# Binder helices against a bacteriocin immunity protein

Target, the bacteriocin immunity protein from Lacticaseibacillus: MAVDEKQALIAKMLKLQHLFEPQTDEISQEVVVKIKQVVDRLAKKRIQGANIEPEVHPVSIFIRDRMLDHHYQITAEQRDALFDMEEAAQEIAKKFFISFPGISGPL
Starting binder, a 93-residue minibinder: MDEEDDDDEDDEDEDDNEDEILKKFQEMFKYYMDRFKERMKYFEAKSKSKSKDDDKGSGSSVDKKMLLRLLEKLLFLFRILKLFKKKRDDDDR

Predicted complex (target, then binder):
């Protein structure tokens, strides 16, 4: 059931949000805002299946761009939570696309 | 010019704006490809610098982990895009 997986993803995103909330710098605050916005969108009933990954992606982009372009440092715990979120979103998308009638083989 | 548009406005599935979803995955793929290319340029520049001293510069293990995650993401997105193409080809037959 996609609802259980979406709720697990939201929990991972809230964990990620919590790890950034104590940090008062501008980039960390923007990370918290983006996570909150995405969690709110994910709570909507119609955001299921293939729509999940594109909704989560902006959080990943924001953090990764800042690490690359602005010397933004994250802790190992924050990095692990980021990877957990990304993996959860990818698994939802994989399961959705595996269920396509024309896709019976391995991806 | 009717052949490619009418099916994508099928609105009985609220989350199957397939053209919009495909567009989002294509944009994600372009983003991660660009990041991967920039990362490869970074490693090439570091390799050139290391050739003047010695090749012990393995202190960027975090950079390599991040690069591997970019590659994993690219492979995931490539598979998704192939699945969209396969579905279109099957319909087009």
């Amino acid at each position: 059931m996609a609802v259980d997986e979406k709720q697990a993803l939201i929990a991972k995103m809230l964990k990620l949000q919590h790890l950034f909330e104590p940090q008062t710098d501008e980039i960390s605050q923007e990370v918290v805002v983006k996570i909150k916005q995405v969690v709110d969108r994910l709570a909507k009933k119609r955001i299921q299946g293939a729509n999940i990954e594109p909704e989560v992606h902006p959080v990943s982009i924001f953090i990764r761009d800042r690490m690359l372009d602005h010397h933004y440092q994250i802790t190992a715990e924050q990095r692990d939570a980021l990877f957990d979120m990304e993996e959860a979103a990818q698994e939802i998308a994989k399961k959705f696309f595996i269920s396509f009638p024309g896709i019976s083989g391995p991806l | 010019m009717d052949e490619e548009d009418d099916d994508d406005e099928d609105d009985e599935d609220e989350d199957d704006n397939e053209d919009e979803i495909l567009k989002k995955f294509q944009e994600m793929f372009k983003y991660y490809m660009d990041r991967f290319k920039e990362r490869m340029k970074y490693f090439e520049a570091k390799s050139k610098s290391k050739s003047k001293d010695d090749d012990k510069g393995s202190g960027s293990s975090v950079d390599k982990k991040m690069l591997l995650r970019l590659l994993e993401k690219l492979l995931f997105l490539f598979r998704i895009l192939k699945l969209f193409k396969k579905k279109r080809d099957d319909d087009d037959r």

## The site

Proteins of this family protect bacteria from bacteriocins, often the ones they make themselves. The binder sat against target helices that included Asn51 to Leu68 and Arg79 to Phe97, with nearby loops adding residues such as Ala50, Ile74 and Gly102. This surface mixed greasy side chains (Leu68, Phe83, Phe97) with charged ones (Glu53, Arg64, Asp65, Arg79, Glu87).

Two binder helices covered it. On helix 2, Phe25 and Met28 packed near target Pro54, while Tyr31 and Arg35 met Asp65. On helix 3, Met66 and Arg69 reached Phe83, Lys73 paired with Glu53, and Phe76 lay against Gln90 and Lys94.

Every effect below rests on how a structure prediction model scored the interface; structures and outcomes alike were computed, not measured. Each design was compared with the parent sequence, meaning the best one so far.

## Position 25 and the helix 3 centre

The first design combined Phe25→Tyr on helix 2 with Met66→Phe on helix 3. The double variant is thought to leave this binder better able to bind the target, and both substitutions were carried forward. Phe25 had packed on target Glu53 and Pro54; Tyr25 kept that packing and added a hydrogen bond to the backbone of Ala50. Phe66 held on to Met67 and Phe83 and exchanged Arg64 for Arg79. The added polar contact may have helped, but the pair was not separated.

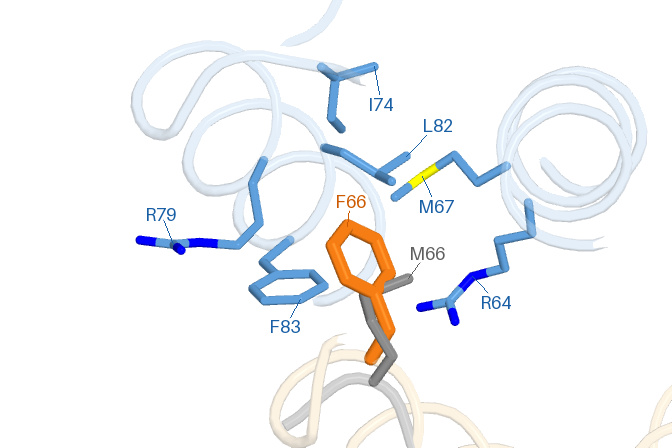
Met66→Phe in close-up, with the old side chain gray, the new one orange and target residues Arg64, Met67, Ile74, Arg79, Leu82 and Phe83 blue. Here and below, any dashes link polar atoms that lie close in one sampled model; only those that persist from model to model count as bonds in the text.

The next design carried Lys24→Arg and Tyr32→Phe on helix 2 and Lys86→Met on helix 3. Against the target, it was predicted to perform worse than the parent sequence, which stayed as it was. Arg24 still packed on Pro54 and Phe32 on His57. Lys86, however, had made a hydrogen bond to the backbone of target Gly102, and Met86 made no steady contact. That loss may have contributed, since methionine's side chain carries no charge and is a poor hydrogen-bonding partner.

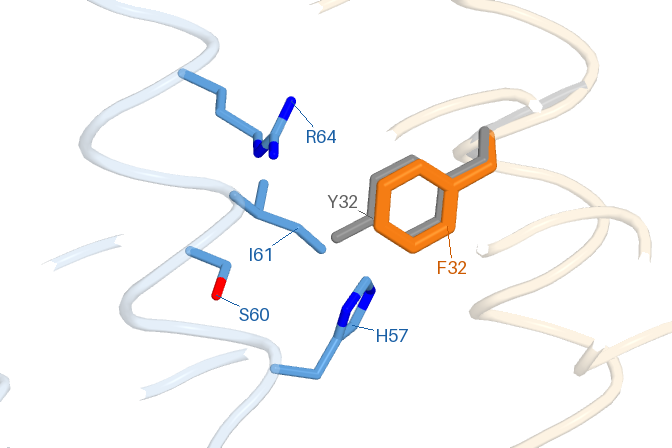
Tyr32→Phe in close-up, with target residues His57, Ser60, Ile61 and Arg64.

Glu14→Thr, in the loop before helix 2, was then paired with Tyr25→Glu. This variant should bind the target far less tightly than the parent sequence, so neither substitution was kept. Glu14 had touched nothing steadily. Tyr25 had packed on Glu53 and Pro54 and bonded to the Ala50 backbone, whereas neither new side chain could be placed with confidence. Glu25 gave up the aromatic ring and put a negative charge near Glu53, a plausible reason for the fall.

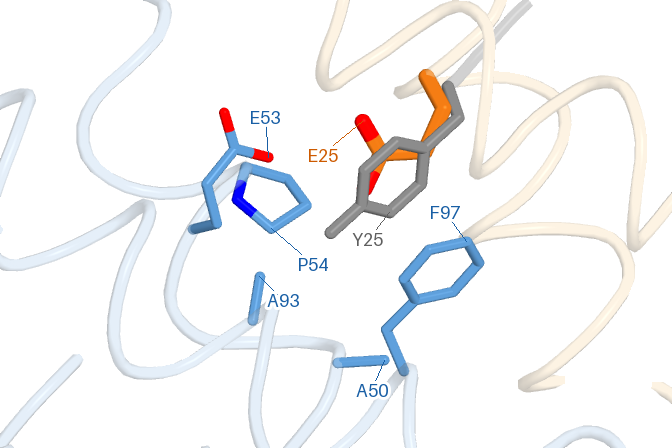
Tyr25→Glu in close-up, with target residues Ala50, Glu53, Pro54, Ala93 and Phe97.

Phe29→Leu on helix 2 was joined by Leu75→Ile and Phe84→Tyr on helix 3. This variant's grip on the target was predicted to be about the same as before, and the parent sequence was retained. Positions 29 and 75 had no steady target contact before or after. Tyr84, like Phe84, packed on Phe97, so one aromatic ring seems to have stood in for another.

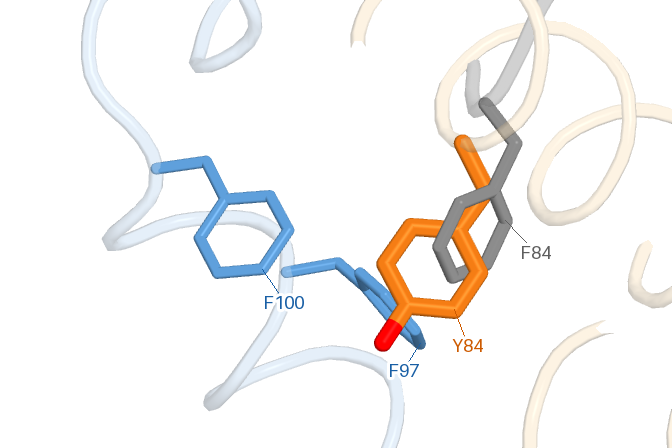
Phe84→Tyr in close-up, with target residues Phe97 and Phe100.

## Around Glu53 and Gln90

Another design brought together Tyr25→Val on helix 2 and Asp63→Lys and Lys73→Tyr on helix 3. With all three in place, predicted binding fell sharply, and none was carried forward. Asp63 had made no steady contact. Tyr25 had its packing and its Ala50 bond, and Lys73 had a salt bridge with Glu53 and a hydrogen bond to Gln90. None of the new side chains settled into a reliable position. Losing a ring at 25 and a positive charge at 73 may both have mattered; the design cannot apportion the cost.

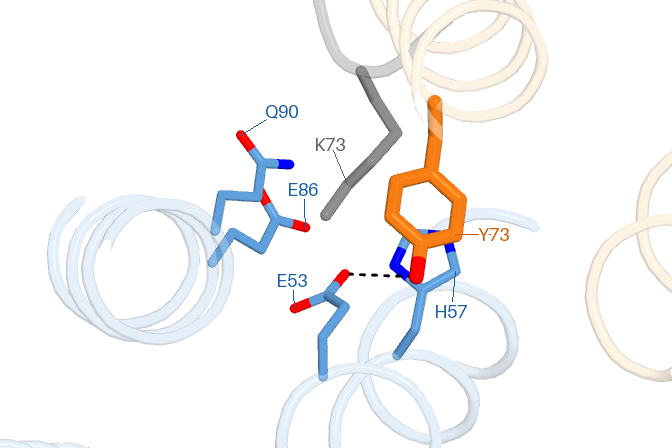
Lys73→Tyr in close-up, with target residues Glu53, His57, Glu86 and Gln90.

Ile21→Gly, near the start of helix 2, was tested with Phe76→Leu on helix 3. The variant is thought to leave this binder far less able to bind the target, and the parent sequence stood. Ile21 had made only slight contact with Ala50 and Asn51. Phe76 had packed broadly, on Glu53, Gln90, Ala93 and Lys94. The new arrangement was not modelled confidently, but leucine is smaller than phenylalanine and lacks its ring, which may have left this patch poorly covered.

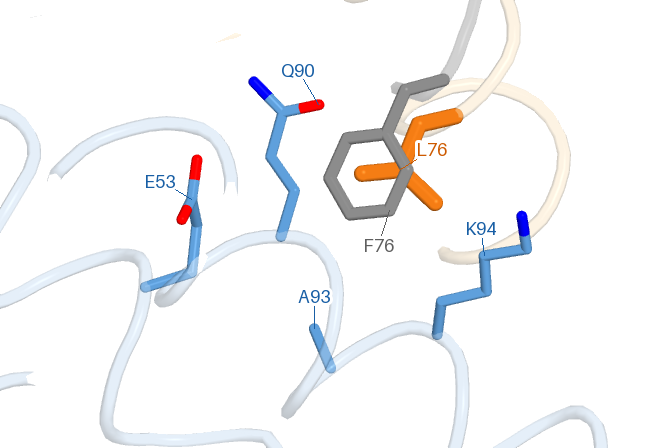
Phe76→Leu in close-up, with target residues Glu53, Gln90, Ala93 and Lys94.

Met28→Arg on helix 2 came with Arg69→Met on helix 3. Against the target, this pair was predicted to perform far worse than the parent sequence, and neither change was retained. Met28 had packed on Glu53, Pro54 and His57, and Arg69 on Phe83; both replacements were left without a dependable placement. A bulky charged side chain may suit the Pro54 patch less well than flexible, greasy methionine, though the change at 69 is entangled with it.

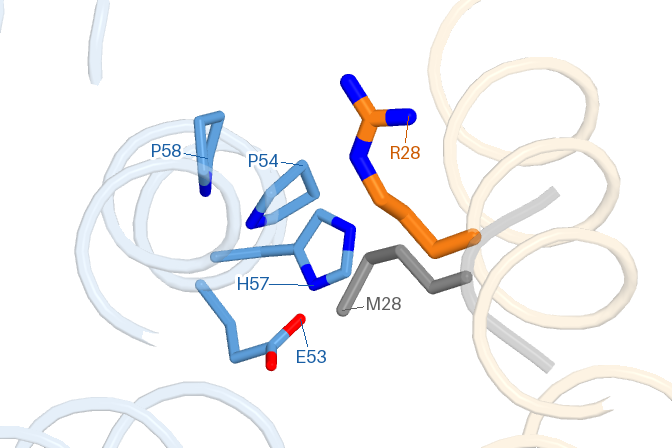
Met28→Arg in close-up, with target residues Glu53, Pro54, His57 and Pro58.

Glu18→Tyr on helix 2 was combined with Phe66→Ile and Phe76→Gln on helix 3. This variant should bind the target less tightly than the parent sequence, which again remained unchanged. Glu18 had no steady contact, while Phe66 had packed on Met67, Arg79 and Phe83, and Phe76 on its four neighbours. The replacements had no trustworthy placement. Two aromatic rings were removed from the interface, a likely cost that cannot be divided between them.

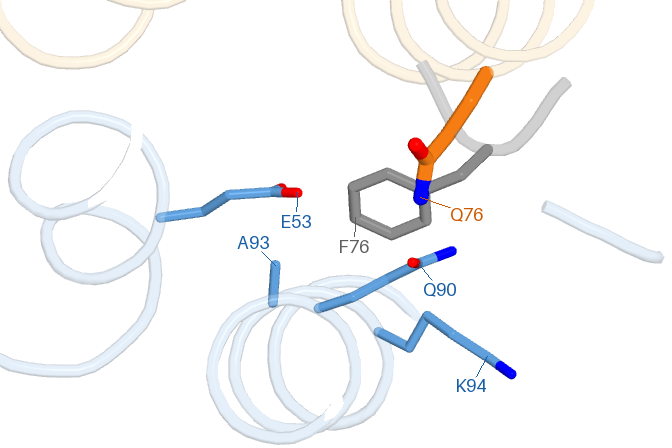
Phe76→Gln in close-up, with target residues Glu53, Gln90, Ala93 and Lys94.

## From His57 to Arg79

Two neighbouring helix 2 substitutions followed, Tyr31→Phe and Tyr32→Phe. The double variant's grip on the target was predicted to be looser than before, and both tyrosines stayed. Tyr31 had bonded to and packed on Asp65 while also touching Ile61; Phe31 kept only Ile61. Phe32 still packed on His57 and gained Ile61, while Arg35 lost Leu68. The contacts do not settle which change mattered most.

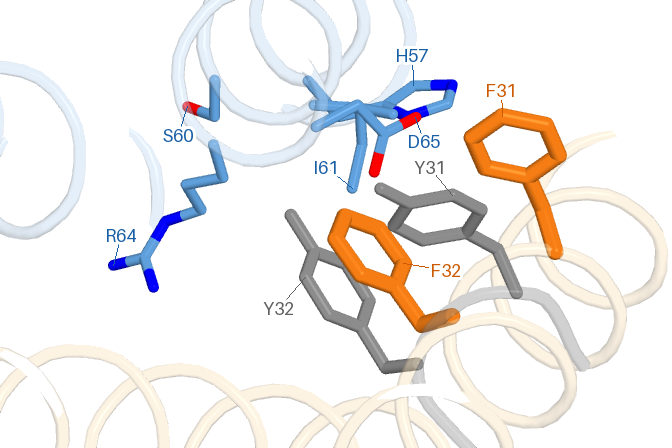
Tyr31→Phe and Tyr32→Phe in close-up, with target residues His57, Ser60, Ile61, Arg64 and Asp65.

On helix 3, Val62→Asn was paired with Asp90→Ile. With both in place, predicted binding rose, and the two substitutions joined the parent sequence. Val62 had touched nothing steadily, while Asn62 formed a hydrogen bond to target Arg79. Ile90 gained only a faint contact with Gly102, and Phe66 also packed on Arg64. The new polar contact at Arg79 may have helped, but neither change was tested alone.

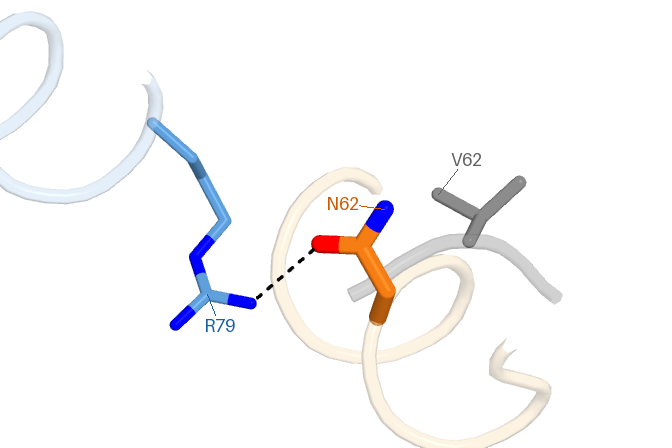
Val62→Asn in close-up, with the old binder laid onto the new pose and target residue Arg79.

Asp11→Asn in the N-terminal loop accompanied Tyr25→Asn on helix 2. The variant is thought to leave this binder far less able to bind the target, so neither was adopted. Asp11 had no steady contact. In this parent, Tyr25 packed on Ala50, Glu53, Pro54 and Phe97 as well as bonding to the Ala50 backbone. Asn25 had no confident placement; it is polar but small and has no ring, which may explain much of the loss.

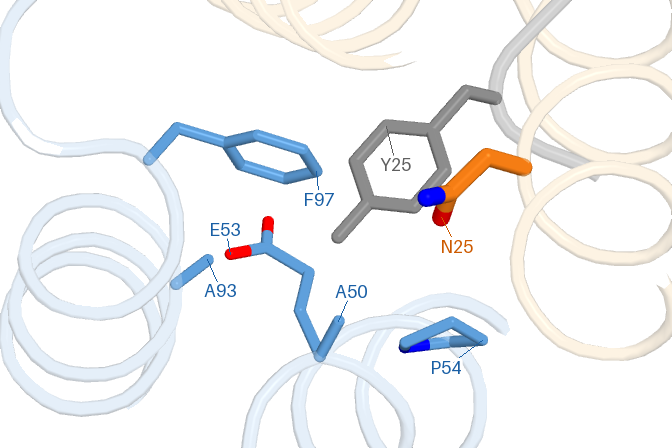
Tyr25→Asn in close-up, with target residues Ala50, Glu53, Pro54, Ala93 and Phe97.

## From Glu53 to Arg64 and Glu87

Arg69→Met and Lys73→Tyr, both on helix 3, were then tried together. Against the target, this variant was predicted to perform worse than the parent sequence, which was kept. The binder shifted. Met69 left Phe83 for Ile61, Arg64 and Leu68, while Tyr73 replaced the Glu53 salt bridge with hydrogen bonds to Glu53 and His57. Tyr25 lost Phe97, and Met28 lost Glu53. Removing the positive charge opposite Glu53 may have contributed.

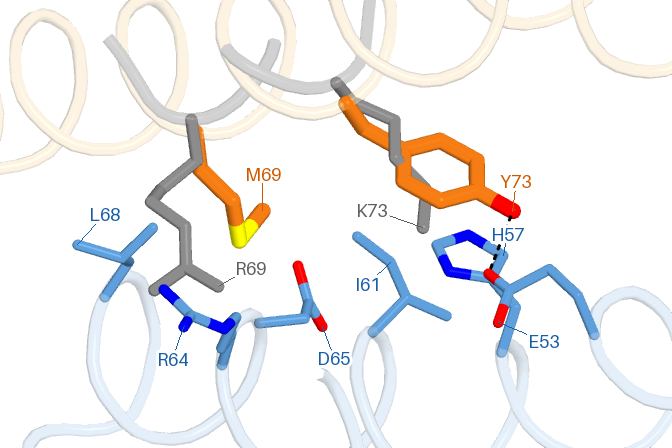
Arg69→Met and Lys73→Tyr in close-up, with the old binder laid onto the new pose and target residues Glu53, His57, Ile61, Arg64, Asp65 and Leu68.

Asn62→Phe and Arg69→Gln made up another helix 3 pair. This variant should bind the target about as well as the parent sequence, and neither substitution was carried forward. Phe62 gave up the hydrogen bond to Arg79 but packed on Arg79, Met67 and Ile74. Gln69 lost the bond to the Phe83 backbone yet still packed on Phe83. Retained and new packing may have offset the lost polar contacts.

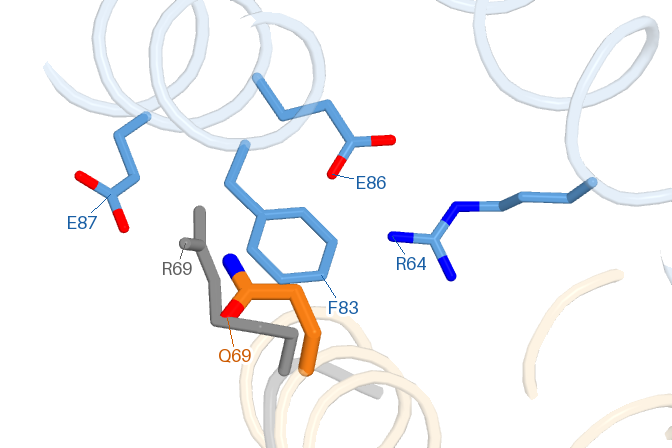
Arg69→Gln in close-up, with target residues Arg64, Phe83, Glu86 and Glu87.

Tyr31→Met on helix 2 was matched with Phe66→Ala on helix 3. The variant's grip on the target was predicted to be about as tight as before, and the parent sequence did not change. Met31 kept His57 and Ile61 but lost Asp65. Phe66 had packed on five target residues, while the much smaller Ala66 touched only Leu68. The binder shifted, bringing Tyr32 and Arg35 onto Ile61, which may have compensated.

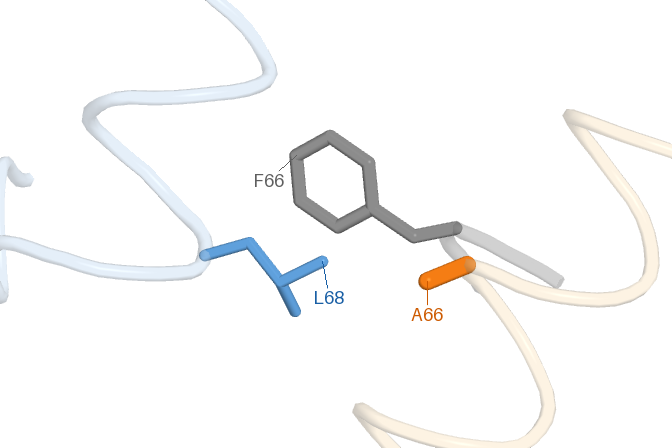
Phe66→Ala in close-up, with the old binder laid onto the new pose and target residue Leu68.

A further design held Tyr31→Asp and Arg35→Asn on helix 2 and Leu70→Asp on helix 3. With the three in place, predicted binding rose by a large margin, and all were carried forward. Asp31 kept packing on His57 and Ile61 and added a hydrogen bond to His57. Asn35 gave up salt bridges with Asp65 and Asp69 for hydrogen bonds to Asp65 and the Arg64 backbone. Leu70 had barely met Arg64; Asp70 formed a salt bridge with it. That pairing of opposite charges is a plausible contributor, but the three were never separated.

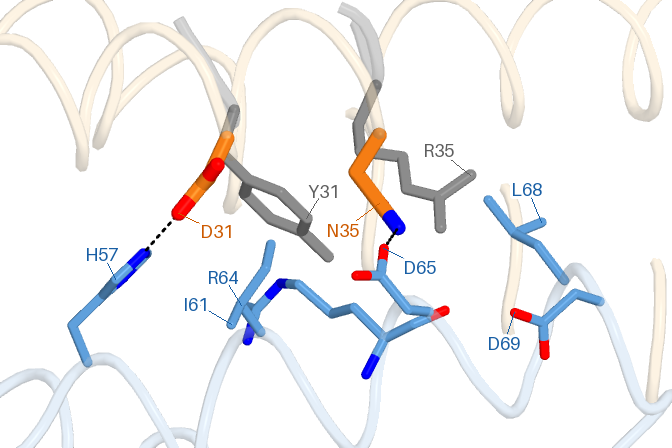
Tyr31→Asp and Arg35→Asn in close-up, with target residues His57, Ile61, Arg64, Asp65, Leu68 and Asp69.

Glu12→Gln in the N-terminal loop was combined with Arg69→Tyr and Ile90→Lys on helix 3. The variant is thought to leave this binder about as able to bind the target, and the parent sequence was retained. Glu12 and Ile90 had made only marginal contacts, with Arg46 and Gly102, and both were lost. Tyr69 exchanged the Glu87 salt bridge for packing on Phe83, Glu86 and Glu87 and a bond to the Phe83 backbone, a trade that may have balanced out.

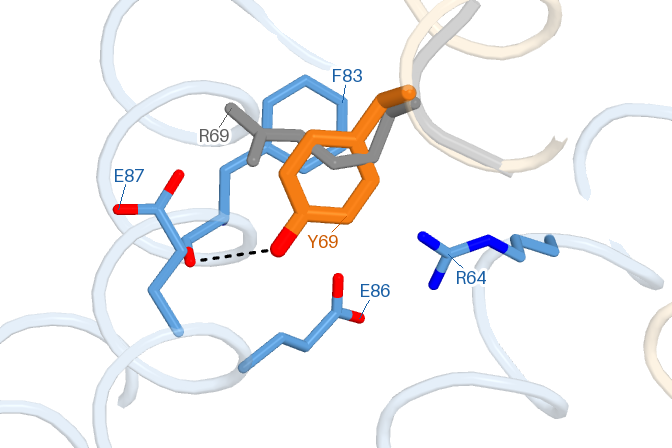
Arg69→Tyr in close-up, with target residues Arg64, Phe83, Glu86 and Glu87.

## The best design

The overall best was the design that introduced Asp31, Asn35 and Asp70, on top of Tyr25, Phe66, Asn62 and Ile90. It was predicted to bind far better than the starting binder, with a confidently modelled interface.

Best binder: MDEEDDDDEDDEDEDDNEDEILKKYQEMFKDYMDNFKERMKYFEAKSKSKSKDDDKGSGSSNDKKFLLRDLEKLLFLFRILKLFKKKRDIDDR

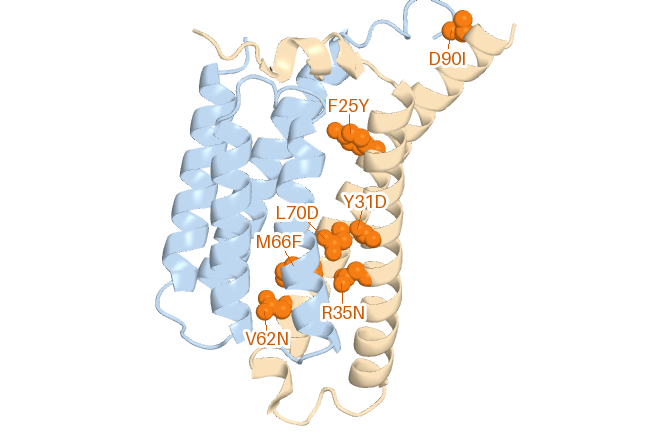
The whole complex, with the target pale blue, the binder pale orange and the side chains that differ from the start shown as orange spheres.

## What this target wants from a binder

The predictions favor an aromatic side chain at position 25, beside Ala50, Glu53, Pro54 and Phe97. Tyrosine was part of an improvement, while glutamate, valine and asparagine all came with large losses, though always alongside another change. They also favor phenylalanine at 76, against Gln90 and Lys94, since designs with leucine or glutamine there fell. Methionine at 28 and lysine at 73, near Glu53, look worth keeping, but their replacements were never tested alone.

Around Arg64 and Asp65, small polar or acidic side chains look promising: Asp31, Asn35 and Asp70 arrived together with the largest gain. Asn62 offers Arg79 a polar partner, although phenylalanine there held level in one pairing.

Other positions seem more forgiving. Position 69 accepted glutamine or tyrosine without clear loss, but both designs with methionine fell. Phe66 packs widely, yet alanine held level in a shifted pose. The predictions advise against removing the ring at 25 or 76, placing arginine at 28, or giving up the positive charge at 73. Whether any of these designs truly binds remains unknown.